# A nanobody against the ribonuclease VapC

The starting design is a 116-residue nanobody (VHH) that sits against a helix of the bacterial ribonuclease VapC and reaches over to a neighbouring segment near the target's N-terminus.

Target sequence: MLIDAERTALDLDALIADDDEPAIAAITVAELGVGVEVATGRRKQARTAFLDDVVATLPIIDYDLDVARAHTRLLVAVRAAGRPRGAHDLLIAATALATGRIVVTSDRPGFDGLPGVTVRRPG

Starting design: QLQLVESGGGLVQAGGSLRLSCTASGSAGTMGWFRQGPGKEREFVAVIRWKGGYTYYVDSVKGRFTISRDNAKNTLYLQMNSLKSEDTAVYYCAAARGFFGPYDYWGKGTRVTVSS

A model of the two together, with the target as the first chain:
């Protein structure tokens, strides 16, 4: 399963129930990093600790040739449908497709209708 | 507001063992241990992400440290074995509101000193 950590803050029984191997896309690390850099004080400390946890403990899936090929297919589908999508959501979706993973996110509308992309809502 | 209180720190010789405890004032989601050594930034040590099901460790402590949680007592533990001087730090208990997200709750820390 590929966790959209920027938007997922709830308990995820799904991680346990599916016996899935959790992972995070490289772009999500960048998104978390932005959240650290723009924060100050206690919020920055809390977000930094979380990013350190994620980097130390989860597989991070790089954007490689397989991801790029999956990304192309999604970009073509988005253009054909005429429905704009967030660039980072497409990167996460492409990462999931290339690795045969489901996307776990509280932002289901960002991923609905993407061909081959399976989305699970947390909790 | 969730409160976290660490205990169990102290002075120990290299190769020795310590057990840290962290008592929470209520239920928490993900709980973990962080540490800050002299002149260093705070770093991740270990986390337990669900009611004792999944544990994760920074590479430098794998095989030596064991994190555990007693949900009935709202207590987090860190069993530290084969301690090295590099493990000298203030150890902090931290908790997130849910399974995954920022660590909003922190204890004041408990000092561990490993002497040679």

Numbering is sequential along each chain and follows no antibody scheme. All structures and binding effects here are computed, so they are plausible guesses and not measurements.

The binder's Tyr103, in CDR3, lies along the target helix from Ala46 to Asp53, and its Arg49, in CDR2, forms a salt bridge with Asp53. Framework residues Phe34, Phe44 and Trp106 rest on the same helix. The binder's Phe100 sits among hydrophobic side chains, while its Phe99, Trp50 and Tyr54 meet the target's stretch from Asp11 to Ile16.

## CDR3 and the surface facing the helix

Trial 1 is D104I, at a CDR3 aspartate that only grazes the target's Arg42 and Ala46. With this mutation, the binder is predicted to end up binding worse. It has no reliable pose, and the faint original contacts do not explain the loss.

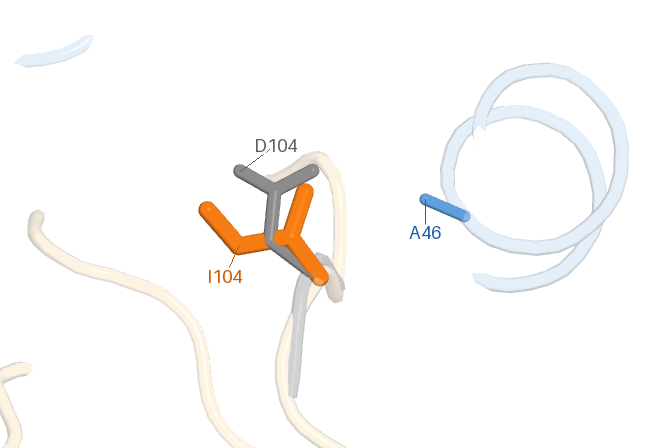
D104I laid onto the earlier pose, with the old side chain gray, the new one orange and the target's Ala46 blue. The close-ups each come from a single predicted structure, whose polar contacts are dashed; the text goes by what most predictions agree on, which may be fewer bonds.

Trial 2, P102L, replaces a proline that rests against the target's Ala46 and Arg47. Compared with the running best, the variant's predicted binding is worse. Its placement is uncertain, but proline's ring restricts the backbone and may help shape CDR3 against the helix.

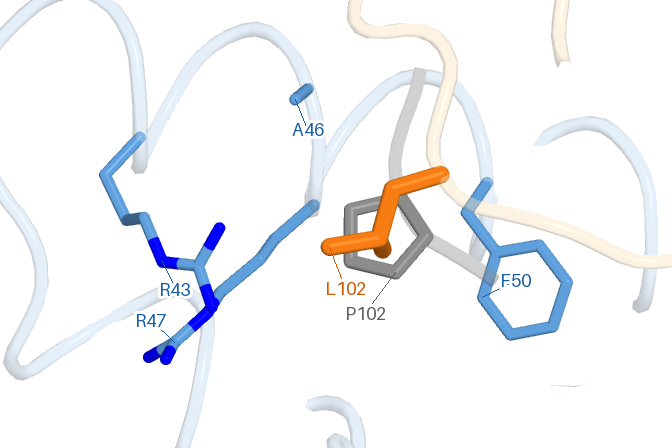
P102L beside the target's Arg43, Ala46, Arg47 and Phe50.

Trial 3, V47R, changes a valine just before CDR2 that lightly brushes the target's Asp53 and Thr57. Modelled recognition of the target is far poorer than in the running best, and no dependable pose emerges. Although arginine could in principle pair with Asp53, it is probably too bulky for a spot where the binder's Arg49 and Tyr103 already converge.

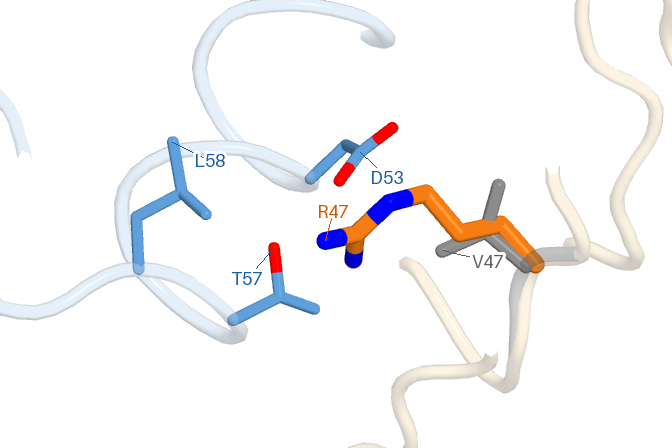
V47R laid onto the earlier pose, near the target's Asp53, Thr57 and Leu58.

Trial 4 is F100L+D104A. The binder's Phe100 nestles among the target's Ile3, Phe50, Val54 and Leu58, while Asp104 skims the target's Arg42 and Ala46. In the prediction, this mutant looks like a large step backward. Its contacts cannot be read reliably, and the loss cannot be assigned to either mutation.

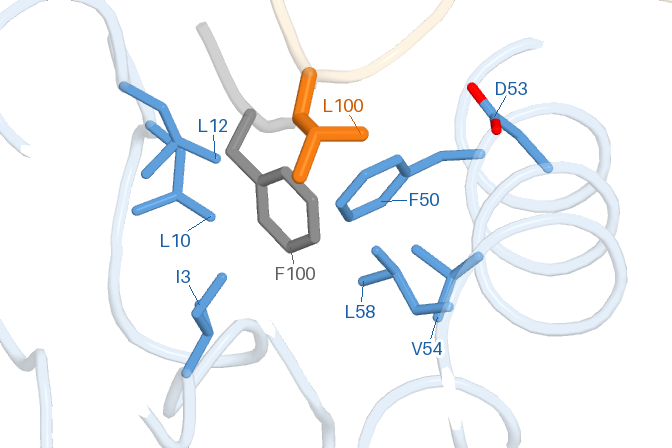
F100L among the target's Ile3, Phe50, Val54 and Leu58.

Trial 5, F100I, changes only the phenylalanine in that hydrophobic patch. The binder ends up with worse predicted binding and no settled pose. Isoleucine is also hydrophobic, so shape may be the problem: it branches right next to the backbone.

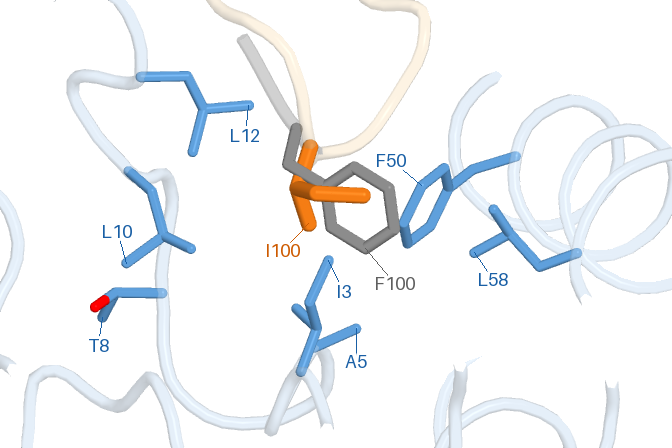
F100I with the target's Ile3, Leu10, Leu12, Phe50 and Leu58.

Trial 6 is Y103I. The binder's tyrosine covers the target's Ala49, Phe50 and Asp53, hydrogen bonds to Asp53, and pairs backbone to backbone with Ala46. Against the running best, computed binding is far worse. The variant cannot be placed with confidence, likely because isoleucine supplies neither the broad ring nor the hydroxyl.

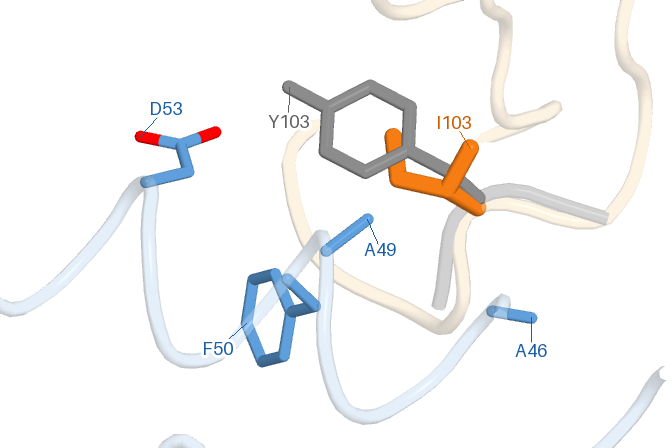
Y103I laid onto the earlier pose, with the target's Ala46, Ala49, Phe50 and Asp53.

Trial 7, G98Y+P102M, alters a CDR3 glycine with no lasting contact and the proline on the target's Ala46 and Arg47. Predicted recognition is about equal to that of the running best. Tyr98 reaches the target's Ala9 and Met102 lies on its Arg47 and Phe50, but the binder's Tyr54 leaves the target's Ile16. The gains and losses may cancel, and neither mutation is kept.

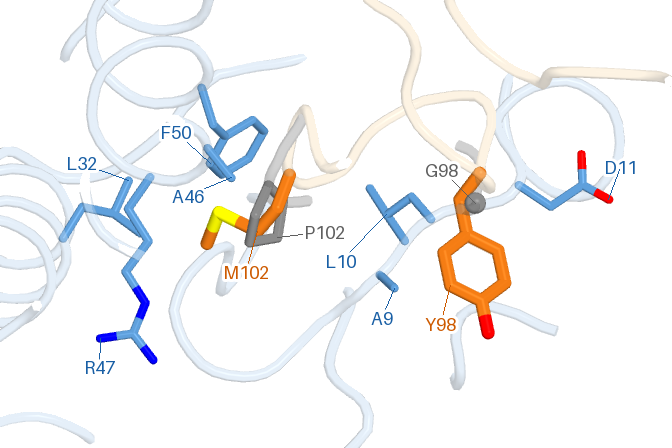
G98Y+P102M with the target's Ala9, Ala46, Arg47 and Phe50.

Trial 8 is R49Y+G101R. The binder's Arg49 pairs with the target's Asp53 and hydrogen bonds to its Thr57, whereas Gly101 hardly meets the target's Phe50. As modelled, the mutant looks like a major setback, with no trustworthy pose. Losing the salt bridge is a plausible cause, but so is crowding from arginine at position 101. The starting design remains the running best.

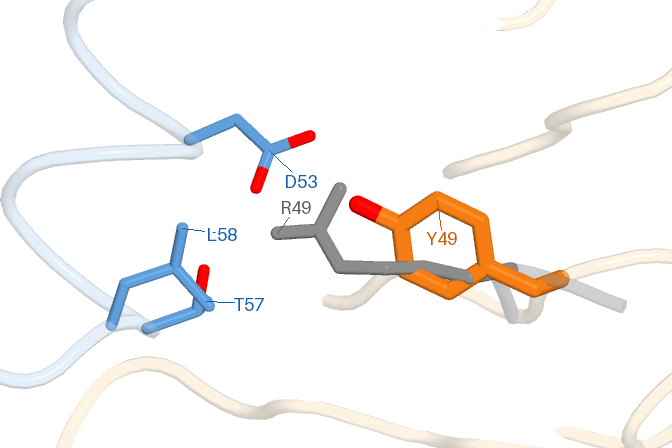
R49Y laid onto the earlier pose, by the target's Asp53, Thr57 and Leu58.

## The loops around the target's Ala9 to Asp13

Trial 9, G52S, adds a small side chain at a CDR2 position with no consistent target contact. The binder is predicted to end up binding better, and this variant becomes the running best. Ser52 only grazes the target's Asp13, but the binder's Lys51 and Phe99 now press against that residue, while Phe44 loses the target's Thr57. The benefit may be indirect, with serine steadying the loop.

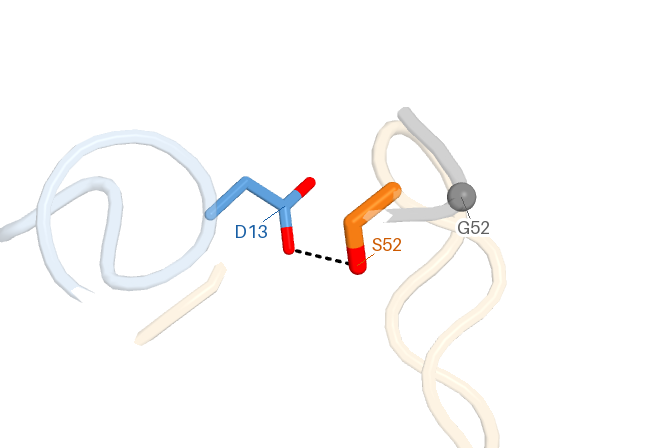
G52S next to the target's Asp13.

Trial 10, F99S, removes a CDR3 ring that lies across the target's Asp11, Leu12, Asp13 and Ile16. Set against the running best, its computed binding is better, and F99S is carried forward. Ser99 hydrogen bonds to Asp13. Elsewhere, the binder's Tyr56 gains packing and a hydrogen bond to the backbone at the target's Ala56, and Phe44 leaves the target's Asp53. A small hydroxyl group probably suits this acidic stretch better than a large nonpolar ring.

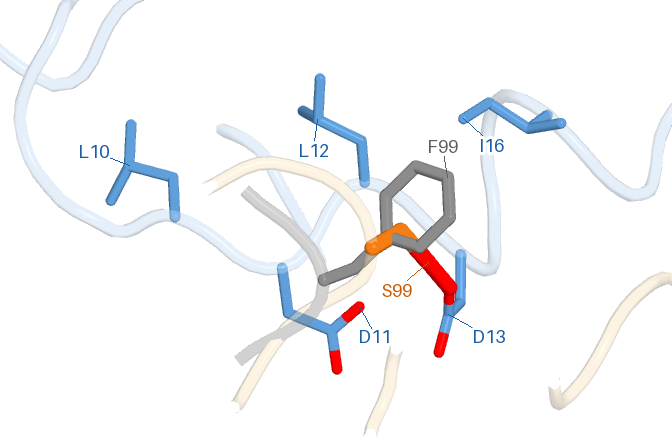
F99S with the target's Asp11, Leu12, Asp13 and Ile16.

Trial 11, K51H, replaces the CDR2 lysine leaning on the target's Asp13. Recognition is predicted to be poorer than in the running best. His51 makes a backbone hydrogen bond to Asp13 in place of that packing. A short, stiff ring may follow this surface less well than a long, flexible side chain.

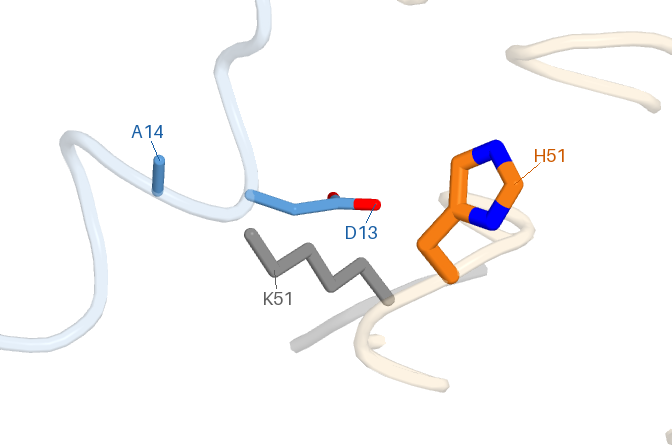
K51H near the target's Asp13 and Ala14.

Trial 12 is G98K+F100L. Gly98 still has no stable partner, and Phe100 now sits against the target's Leu12, Ile16, Phe50 and Leu58. In the prediction this mutant looks like an improvement, and both mutations join the running best.

Lys98 lies along the target's Ala9, Leu10 and Asp11, forming a salt bridge with Asp11. Leu100 keeps the target's Leu12, Phe50 and Leu58 and pairs backbone to backbone with its Leu10, while Ser99 adds a backbone hydrogen bond to Asp11. On the target helix, Gln45 gains a hydrogen bond from the binder's Arg42, Asp53 regains the binder's Phe44, and Ala56 loses the binder's Tyr56. CDR3 seems to fit the target loop more closely, though neither mutation can be credited alone. F100L was also part of trial 4, so its partner mutation or the background evidently matters.

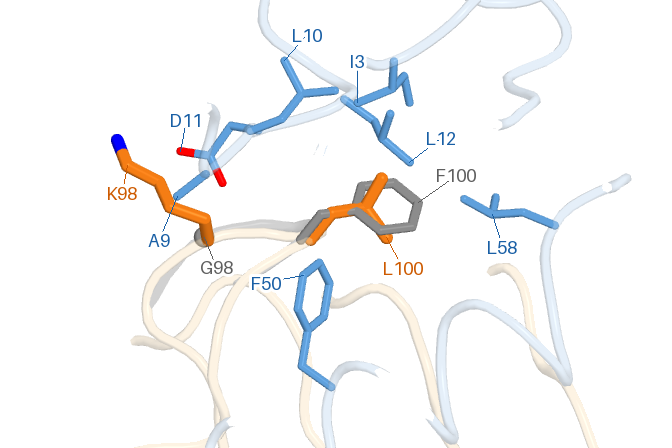
G98K+F100L with the target's Ala9 to Leu12, Phe50 and Leu58.

Trial 13 is Y56G+L100T. Tyr56 rests on the target's Thr57, and Leu100 holds the hydrophobic patch and the backbone of the target's Leu10. With this pair, the binder ends up with worse modelled binding. Gly56 scarcely reaches Thr57, and Thr100 retains only packing against Leu10. The binder's Lys98 slips off the target's Ala9 and Leu10, and the bond to the target's Gln45 disappears. New contacts from Val47 to the target's Asp53 and from the CDR2 backbone to its Asp13 apparently cannot make up for the lost packing, and either mutation could be responsible.

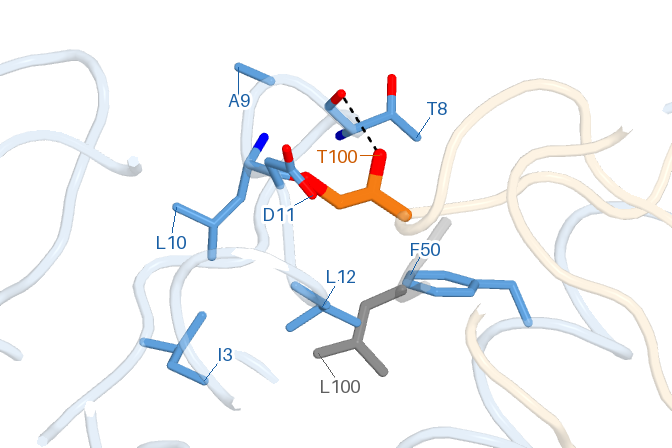
L100T with the target's Ile3, Leu10, Leu12 and Phe50.

Trial 14, K51R+K98Y, replaces the lysine on the target's Asp13 and the lysine spanning its Ala9 to Asp11. Compared with the running best, predicted binding is roughly equivalent, and the pair is not kept. Arg51 gains a salt bridge with Asp13, and Ser52 a backbone hydrogen bond to it. Tyr98 keeps the target's Ala9 and Leu10 but loses Asp11. Either one salt bridge offsets the other, or neither matters much.

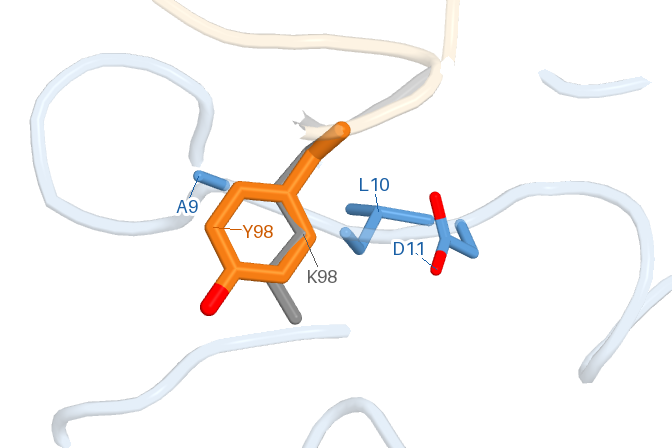
K98Y beside the target's Ala9, Leu10 and Asp11.

Trial 15, G29S, changes a CDR1 glycine in marginal contact with the target's Asp11. Computed recognition is far poorer than in the running best. Ser29 just brushes the target's Asp13, and the binder's Lys51 and Ser52 gain hydrogen bonds to that residue. These contacts do not explain the drop; perhaps the loop needs a backbone shape that favors glycine.

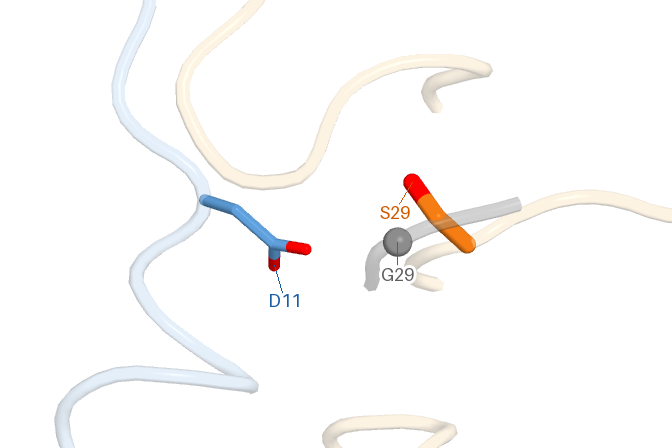
G29S near the target's Asp11.

## The helix face and the rim of the site

Trial 16, Y103V, replaces the tyrosine that spans the target's Ala46, Ala49, Phe50 and Asp53. As predicted, the mutant looks like a large step backward, and it has no reliable pose. Valine fares as isoleucine did, which suggests that a short, branched side chain cannot stand in for the ring and its hydrogen bond to Asp53.

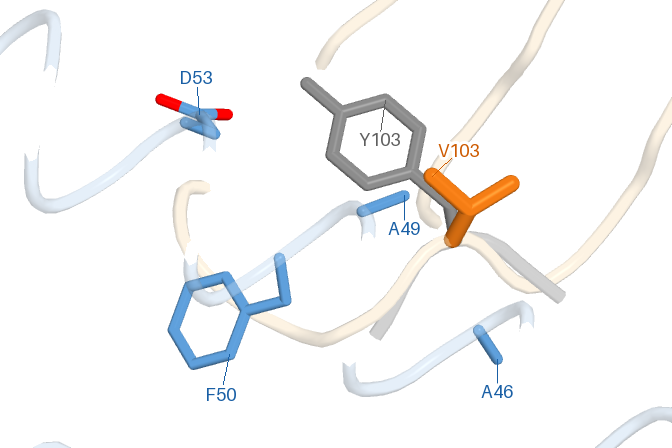
Y103V laid onto the earlier pose, with the target's Ala46, Ala49, Phe50 and Asp53.

Trial 17, K51Q+Y56Q, changes the residues resting on the target's Asp13 and Thr57, respectively. The binder is expected to bind about as well as before, and the running best stays. Each glutamine keeps its predecessor's contact. Reach therefore seems to matter more than charge at position 51 or an aromatic ring at position 56.

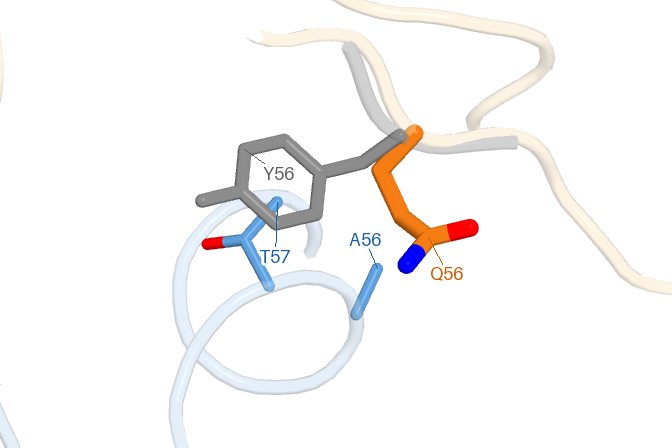
Y56Q beside the target's Ala56 and Thr57.

Trial 18 is K98Y alone, at the lysine that lies on the target's Ala9 and Leu10 and pairs with its Asp11. Against the running best, modelled binding is about equivalent, and Lys98 stays. Tyr98 covers Ala9 and Leu10 without the salt bridge, so that bridge appears dispensable. Read with trial 14, this also suggests that the salt bridge from Arg51 adds little.

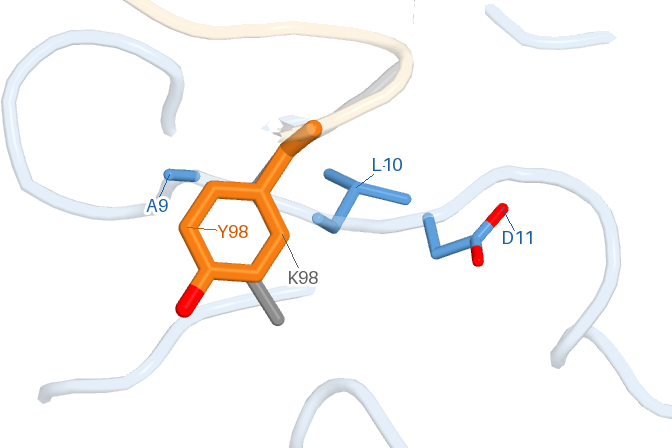
K98Y with the target's Ala9, Leu10 and Asp11.

Trial 19 is R49Y alone, at the arginine bonded to the target's Asp53 and Thr57. Predicted recognition is far poorer than in the running best, and the binder's placement is uncertain. Tyrosine cannot supply the positive charge that Asp53 probably favors here. The result shows that R49Y is costly even without the G101R of trial 8.

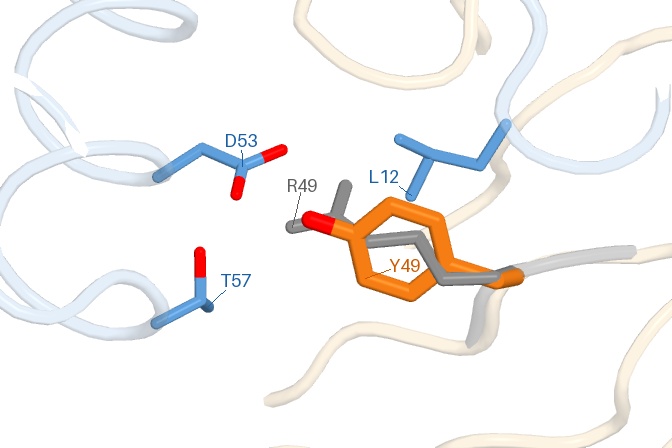
R49Y laid onto the earlier pose, with the target's Leu12, Asp53 and Thr57.

## The whole interface

The overall best is the design from trial 12, carrying G52S+G98K+F99S+F100L. It is predicted to bind far better than the starting design, and its interface is modelled with confidence.

Final design: QLQLVESGGGLVQAGGSLRLSCTASGSAGTMGWFRQGPGKEREFVAVIRWKSGYTYYVDSVKGRFTISRDNAKNTLYLQMNSLKSEDTAVYYCAAARKSLGPYDYWGKGTRVTVSS

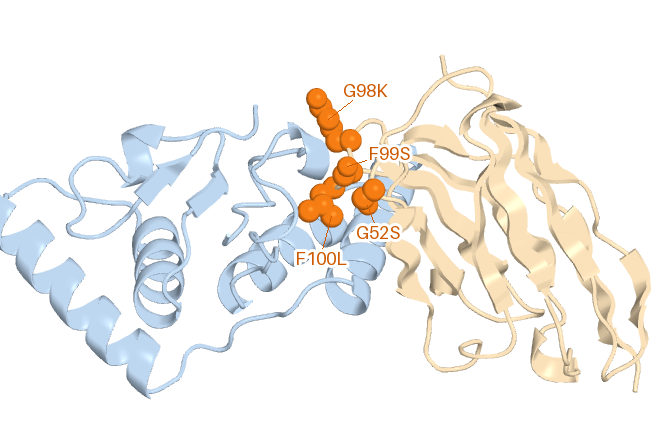
The final complex, with the target pale blue, the binder pale orange and the side chains that differ from the start as orange spheres.

On the target helix, the predictions favor keeping the binder's Arg49 and Tyr103, which both engage the target's Asp53. Around them, the binder's Phe34, Phe44, Pro102 and Trp106 cover the helix, and its Arg42 bonds to the target's Gln45.

Along the target's Ala9 to Asp13, they favor a CDR3 close enough for backbone hydrogen bonds. That goes with lysine or tyrosine at position 98, a small polar serine at 99, and leucine at 100 against the target's Leu12, Phe50 and Leu58. Serine is preferred to glycine at 52. Position 51 accepts long, flexible polar side chains, and 56 appears to accept glutamine as well as tyrosine. Salt bridges to the target's Asp11 and Asp13 seem optional.

The predictions argue against tyrosine at binder position 49, side chains that branch next to the backbone at 100 or 103, arginine at 47, histidine at 51 and leucine at 102. They also favor leaving Gly29 and Asp104 in place, since even a residue that hardly meets the target can be costly to change.